Student: Which surface of the target does this minibinder cover? The target is an antibiotic biosynthesis monooxygenase family protein from an unclassified Streptomyces.

Target sequence: MIELADVDETSPYPKQLLEETGPVVLVNTIVAPDGKVAEVLAAWTQDSVYFKRQPGFISAQMHKGVGSSRALMNIAVWESAGHLHAALTSPEFAGAAERYPDGTVAHPHLYERLAVQGVCVG

Starting binder, 71 residues: MRIPMTEEEFDAFLEIYQYIQRNRGRNTPAIRREIARLVRRLRRLRRASGAGFRVVLYKSKNGYKIQLFLL

A model of the two together, with the target as the first chain:
Amino acid sequence: MIELADVDETSPYPKQLLEETGPVVLVNTIVAPDGKVAEVLAAWTQDSVYFKRQPGFISAQMHKGVGSSRALMNIAVWESAGHLHAALTSPEFAGAAERYPDGTVAHPHLYERLAVQGVCVG
Amino acid sequence: MRIPMTEEEFDAFLEIYQYIQRNRGRNTPAIRREIARLVRRLRRLRRASGAGFRVVLYKSKNGYKIQLFLL
């Protein structure tokens, strides 16, 4: 089963999901147990089929860690934290956590795009 | 907030979530008892409010996950 660890304990992920926001970027680093990266990816793939159909889903891009890393990292864009929260709390998403091998740890966190003058557009 | 939970109910859920995170990778009798106590408190609050949510506790040999579902 997948477990969660917060990136910033002062802004825990469940609390971020309740904020009123515009578009958010979810960055979710998922560390698999030894030898289980393919199994974690298969579980994530099932989740993505569901998420792609949900109101407010915009995009997702999975990344594999370089070399023999056990990390996968998803960058997803949603219309708001509220849309993502609704998707995560739907009864249709029940049982998803159990598809992941024991010892899988995810580090999800929500971000808003930030414009920095002369550097990035936001 | 637009979820069908009181502030007290959400705070109780968050307490369980953070306790599980602090004890990730451990599954002792003391941890099991405390999680059970916290979950019972949340479920009592839910029953009293006529709840628009449910909570599922997932257990494995090496840890727990709690998940919130809106009804």

Tutor: It covers the target's N-terminal stretch, from Met1 to Leu18, and the helices and loops from His85 to Val105. The binder's first helix lies along the former, while its two strands mainly meet the latter. All the structures and binding outcomes we discuss are computed predictions, not measurements. Each trial is compared with the template, meaning the best design so far.

Student: In the first trial, is L68Q a gain or a loss for predicted binding?

Tutor: Neither, so the template stays. Binder Leu68, on the second strand, only grazes target His85 and Thr89, as does glutamine. The pose shifts: among other changes, binder Lys65 gains a salt bridge to target Glu3, while binder Gln67 loses its hydrogen bond to the backbone of target Leu88. These may offset each other.

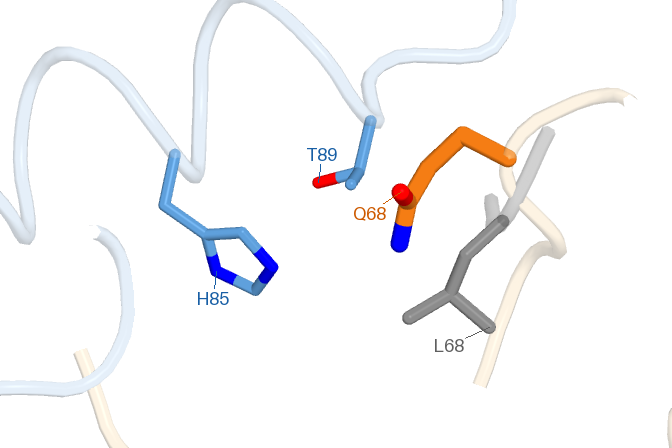
L68Q beside target His85 and Thr89, with the old side chain gray, the new one orange and target residues blue. These views use one predicted model apiece and draw its polar contacts as dashes; the discussion ignores those that don't recur across predictions.

Student: How does R24S compare with the template in modelled affinity?

Tutor: It falls far short. Binder Arg24 reaches from a loop to rest against target Glu3 and Val105. With serine, the binder has no reliable placement. Serine probably lacks the reach, and it also removes a positive charge near the glutamate.

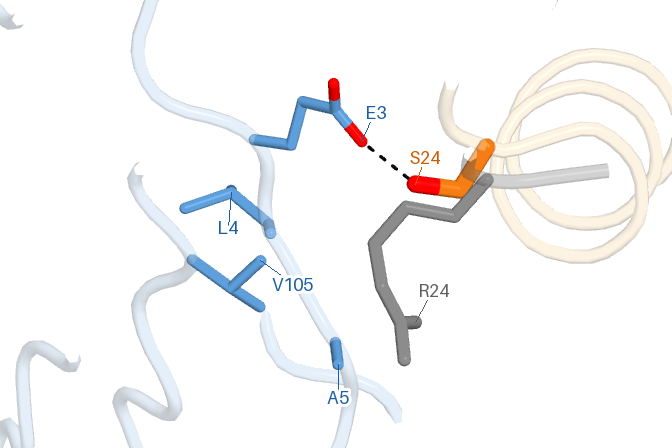
R24S with target Glu3, Leu4, Ala5 and Val105.

Student: Does Y58K give better predicted affinity than the template has?

Tutor: No, poorer. On the binder's first strand, Tyr58 lies against target Met1, Gly95 and Glu98 and hydrogen-bonds to the Gly95 backbone. The lysine variant's pose is uncertain. A flexible, charged chain seems a poor replacement for the broad ring and its hydroxyl, even with a glutamate nearby.

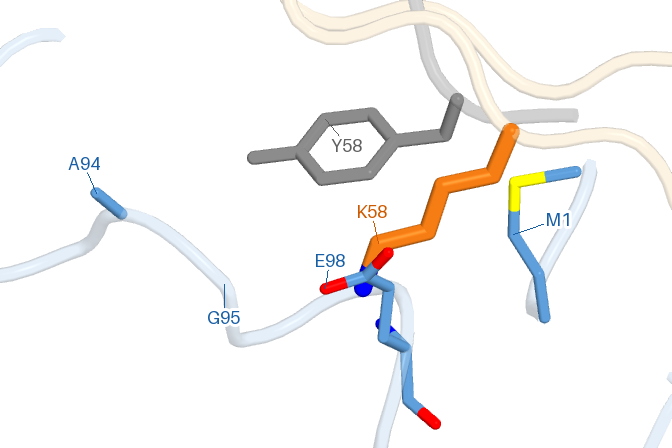
Y58K laid onto the earlier pose, with target Met1, Ala94, Gly95 and Glu98.

Student: Does Q67W weaken the modelled interaction?

Tutor: No, it is essentially unaffected, and the template stays. This second-strand position trades its hydrogen bond to the backbone of target Leu88 for packing against target Ala97. Binder Met1 and Ile3 gain contacts, while binder Phe69 loses target Thr89. That hydrogen bond appears replaceable.

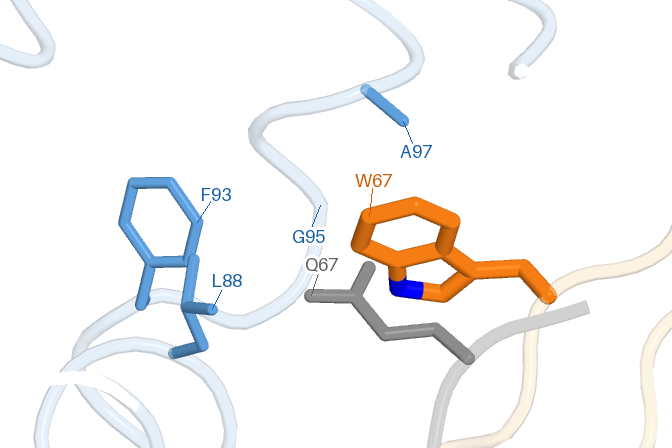
Q67W with target Leu88, Phe93, Gly95 and Ala97.

Student: Would F53Y be a gain or a loss for computed binding?

Tutor: A large gain, and this variant becomes the template. The substitution adds a hydroxyl to a ring on the binder's first strand. Neither residue makes steady contact with the target, so the contacts do not explain the improvement.

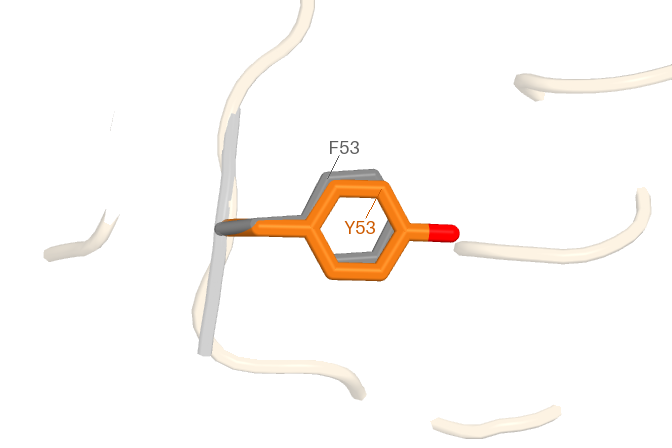
F53Y, with no target residue close enough to be drawn.

Student: How does F10Y together with N62D compare with the new template?

Tutor: Its predicted affinity is far lower. Binder Phe10, in the first helix, sits against target Pro14, Lys15 and Leu18, while binder Asn62, in a loop, skims target Glu3, Asp102 and Gly103. The variant has no dependable pose. The hydroxyl may suit that largely nonpolar patch poorly, or the aspartate may repel the target's acids; the pair cannot tell us which.

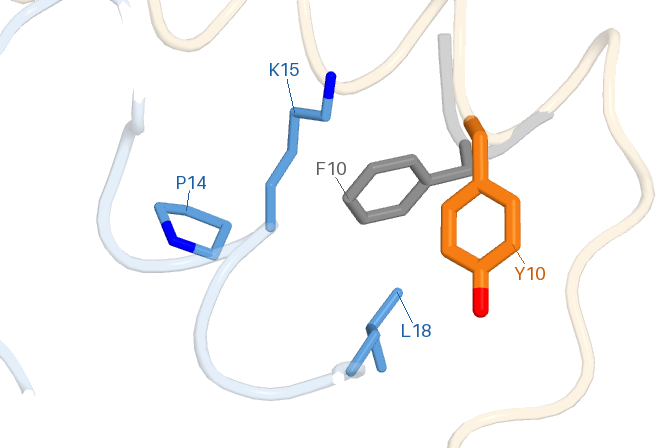
F10Y laid onto the earlier pose, with target Pro14, Lys15 and Leu18.

Student: Do R2T and F69H together improve the expected affinity?

Tutor: No, it is much poorer, and the binder's placement becomes unclear. Binder Arg2, in a loop, has no lasting target contact, whereas binder Phe69, on the second strand, covers target Thr89, Ser90 and Ala94. A smaller, more polar ring there is a plausible cause, though R2T may contribute.

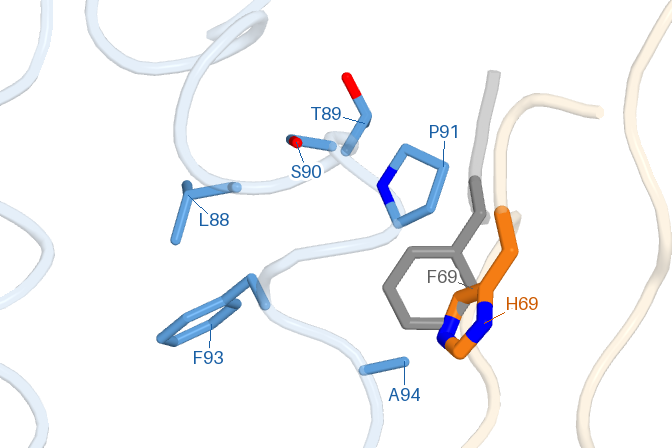
F69H laid onto the earlier pose, with target residues including Thr89, Ser90 and Ala94.

Student: Does K59Q weaken the predicted interaction?

Tutor: No, it is about the same, and the substitution is not kept. Lysine and glutamine at this first-strand position both merely brush target Met1, so the charge seems to matter little.

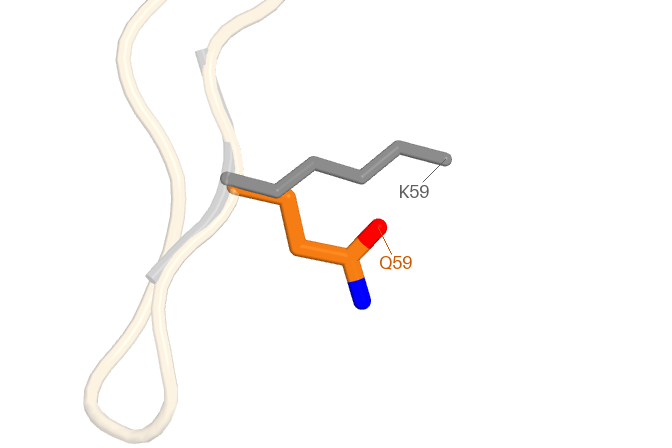
K59Q, with no target residue near enough to be drawn.

Student: Is L14Y with F69M a gain or a loss?

Tutor: A large loss in predicted binding, with no trustworthy pose. In the template, Leu14 of the binder's first helix nestles against target Pro12, Pro14 and Lys15, where tyrosine may be too bulky. Methionine keeps binder position 69 hydrophobic but gives up the flat ring over target Thr89, Ser90 and Ala94. Either or both could be responsible.

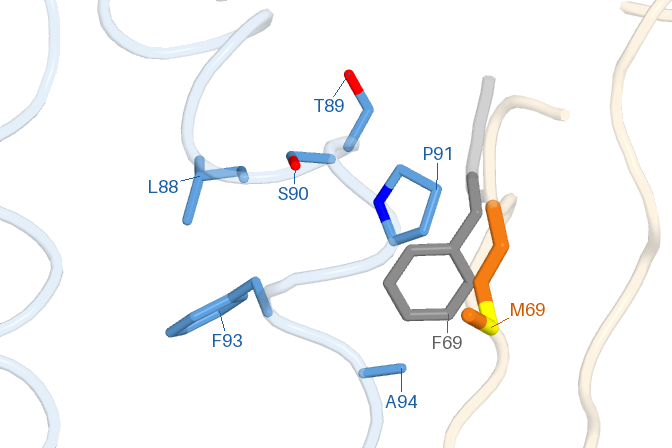
F69M laid onto the earlier pose, with target residues including Thr89, Phe93 and Ala94.

Student: Where does Y17E with F69K stand against the template?

Tutor: Far below it in modelled affinity. Binder Tyr17, in the first helix, touches target Leu4, Asp6 and Pro14 and hydrogen-bonds to Asp6. Glutamate would remove the ring and put a negative charge beside that aspartate, while lysine would replace the aromatic packing of binder Phe69 with a charged chain. No clear pose emerges, and the effects cannot be separated.

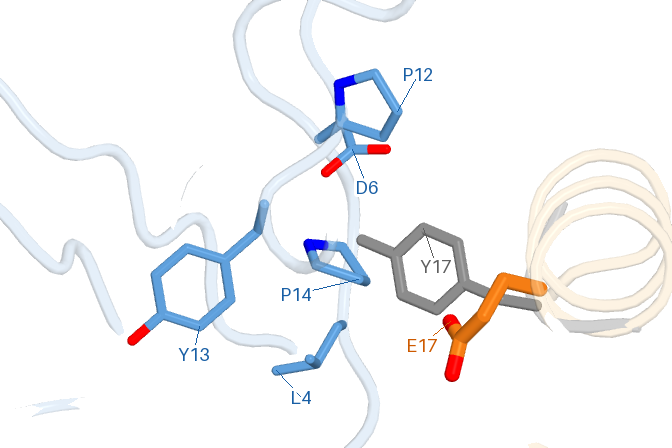
Y17E laid onto the earlier pose, with target residues including Leu4, Asp6 and Pro14.

Student: Does Q21R give better computed affinity?

Tutor: No, far poorer. Binder Gln21, in the first helix, fits against target Ala5 and Asp6, hydrogen-bonding to both the backbone and side chain of Asp6. Arginine might look attractive beside an acid, yet it leaves the pose unresolved. Glutamine's size and hydrogen-bond geometry probably matter more here than opposite charge.

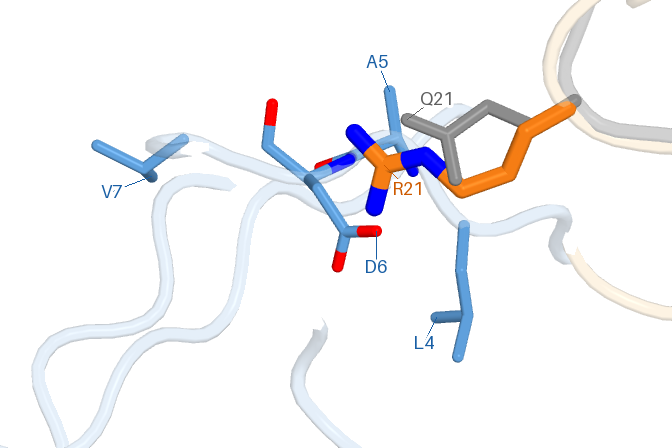
Q21R laid onto the earlier pose, with target Leu4, Ala5, Asp6 and Val7.

Student: Does F10L weaken the interaction?

Tutor: Yes, it is predicted to. Where binder Phe10 spans target Pro14, Lys15 and Leu18, leucine reaches only Leu18. Binder Met1 also trades target Leu18 for His83. Being hydrophobic is apparently not enough at position 10 without the ring's breadth.

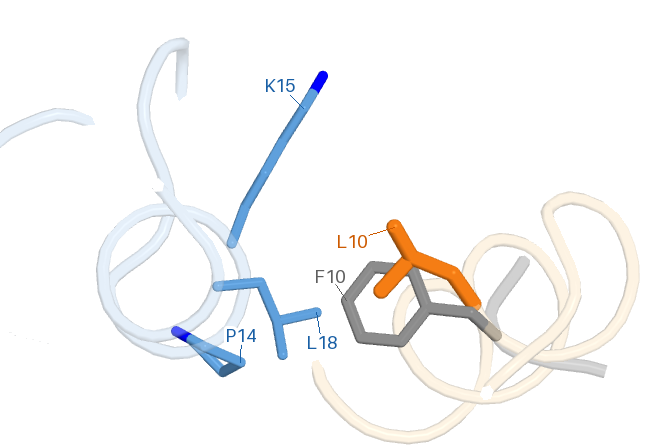
F10L with target Pro14, Lys15 and Leu18.

Student: Would L68E be a gain or a loss for modelled binding?

Tutor: A large loss. In this template, binder Leu68 lightly touches target His85, Leu88 and Thr89; glutamate holds no steady contact. The pose shifts, binder Met1 and Ile3 leave target Leu18, and binder Tyr58 loses its hydrogen bond to target Gly95. Since glutamine is tolerated here, albeit on the earlier template, the negative charge is a likelier cause than losing leucine.

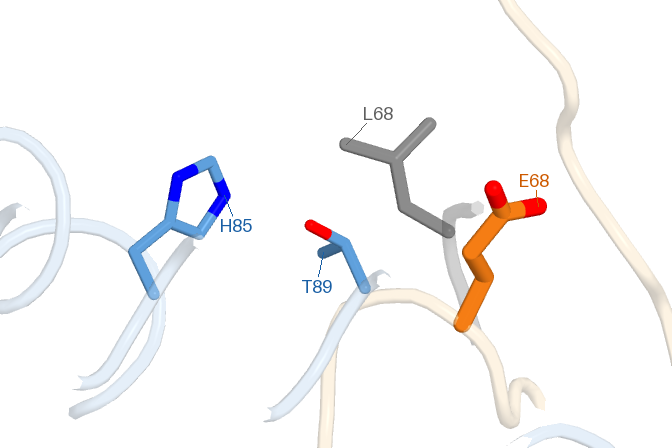
L68E with target His85 and Thr89.

Student: How does F10G compare with the template?

Tutor: It falls far short in expected affinity, and the binder cannot be placed reliably. Glycine leaves no side chain to cover target Pro14, Lys15 and Leu18, and it may also destabilize the binder's helix. That fits the milder loss with leucine, which keeps part of the packing.

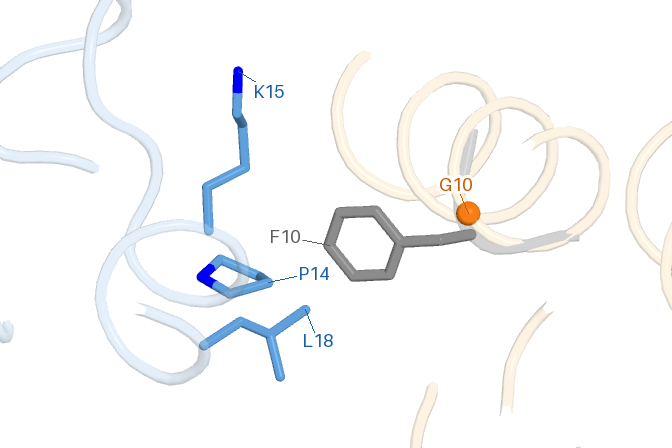
F10G laid onto the earlier pose, with target Pro14, Lys15 and Leu18.

Student: Does R24K give better predicted affinity?

Tutor: No, much poorer, with no settled pose. Lysine keeps the positive charge yet fares like serine, so charge alone seems insufficient. Contact with target Glu3 and Val105 may depend on arginine's longer reach and flat guanidinium group.

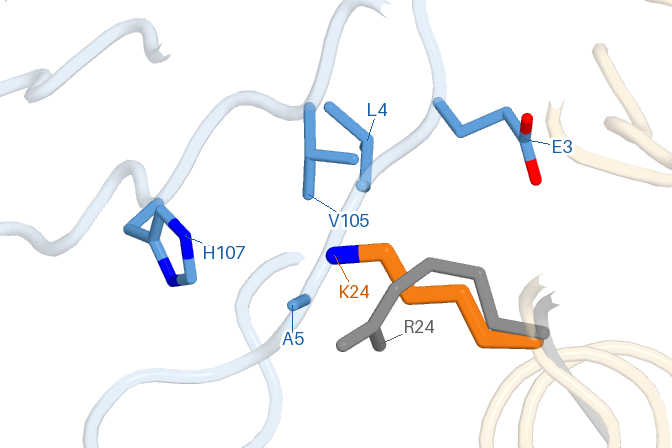
R24K laid onto the earlier pose, with target residues including Glu3, Val105 and His107.

Student: Do Q18S and L70W together weaken the computed interaction?

Tutor: Yes, greatly, and the pose becomes uncertain. Binder Gln18, in the first helix, only grazes target Glu9 and Pro12. Binder Leu70, on the second strand, rests against target Thr89 in this template, and their backbones share a hydrogen bond. Bulky tryptophan might disrupt that close approach, but serine could also loosen the helix.

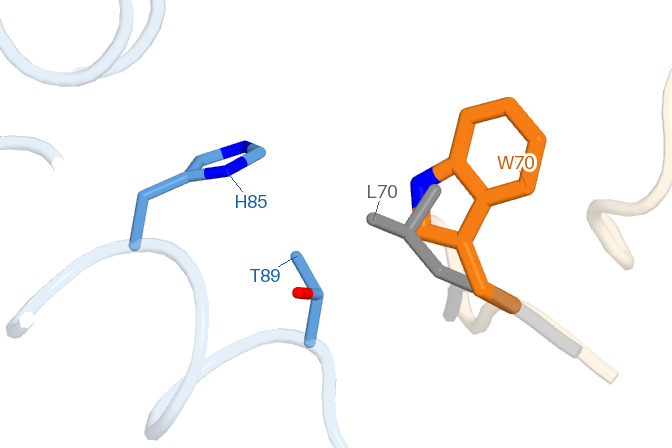
L70W laid onto the earlier pose, with target His85 and Thr89.

Student: Is K65L a gain or a loss?

Tutor: A large gain in predicted binding, and it joins F53Y in the template. Binder Lys65, on the second strand, contacts target Met1, Leu4 and Ala97; leucine keeps Met1 and Leu4. Target Leu4 also swaps contact with binder Tyr17 for binder Gln21. Those target side chains are nonpolar, so leucine probably fits without the cost of partly burying a charge.

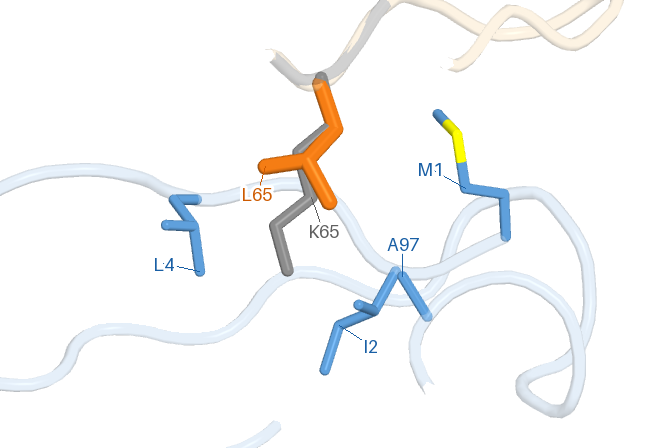
K65L with target Met1, Ile2, Leu4 and Ala97.

Student: How does P4R with Y64F compare with that template?

Tutor: It outperforms it in modelled affinity, and both substitutions are kept. Binder position 4, in a loop, has no steady target contact either way, and either ring at second-strand position 64 just skims target Met1 and Glu3. Elsewhere, binder Ile3 moves from target Leu18 to Thr89 and binder Tyr58 gains packing against target Gly95, while binder Gln21 and Asn62 lose target Leu4 and Asp102, respectively. These shifts offer no clear explanation, and neither substitution can be credited alone.

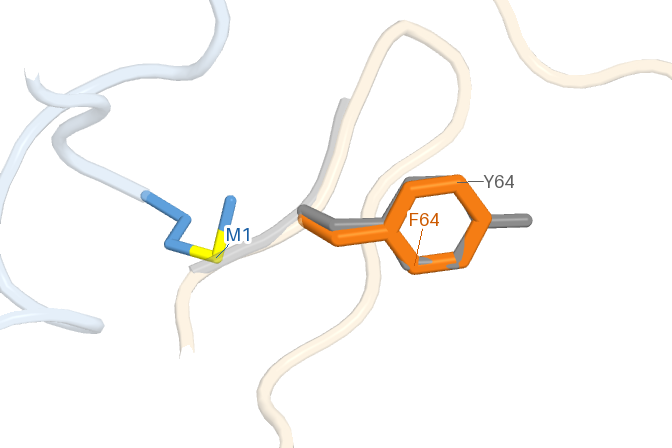
Y64F with target Met1.

Student: Which design is best overall?

Tutor: The one carrying P4R, F53Y, Y64F and K65L. It is predicted to bind far better than the starting design, and its interface is modelled with confidence.

Final sequence: MRIRMTEEEFDAFLEIYQYIQRNRGRNTPAIRREIARLVRRLRRLRRASGAGYRVVLYKSKNGFLIQLFLL

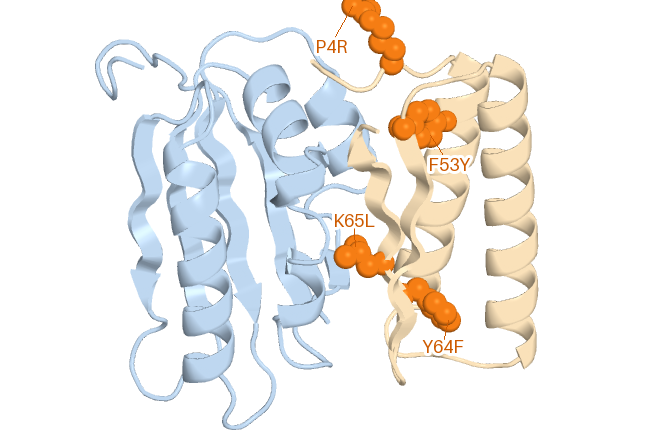
The whole final complex, with the target pale blue, the binder pale orange and the side chains changed by P4R, F53Y, Y64F and K65L as orange spheres.

Student: What does this target want from a binder?

Tutor: Along the binder's first helix, the predictions favor Phe10's broad nonpolar ring over target Pro14, Lys15 and Leu18, with binder Phe13 and Leu14 against the target's prolines. Binder Tyr17 and Gln21 supply neutral hydrogen-bonding partners for target Asp6, and binder position 24 prefers arginine against target Glu3, Ala5 and Val105.

On the binder's strands, they favor Tyr58's ring and hydrogen bond at target Gly95, and hydrophobic Leu65 against target Met1 and Leu4. Binder Phe69 covers target Thr89, Phe93 and Ala94, and binder Leu70 pairs its backbone with Thr89, although binder positions 14, 17, 69 and 70 are only varied alongside other substitutions. Binder Tyr53, and Arg4 with Phe64, are favored for reasons the contacts leave open.

The predictions argue against shrinking binder position 10, replacing Arg24 with serine or even lysine, and introducing Arg21, Lys58 or Glu68. A nearby acid on this target is not enough reason to add a positive charge; matching shape and hydrogen bonds appears to count for more.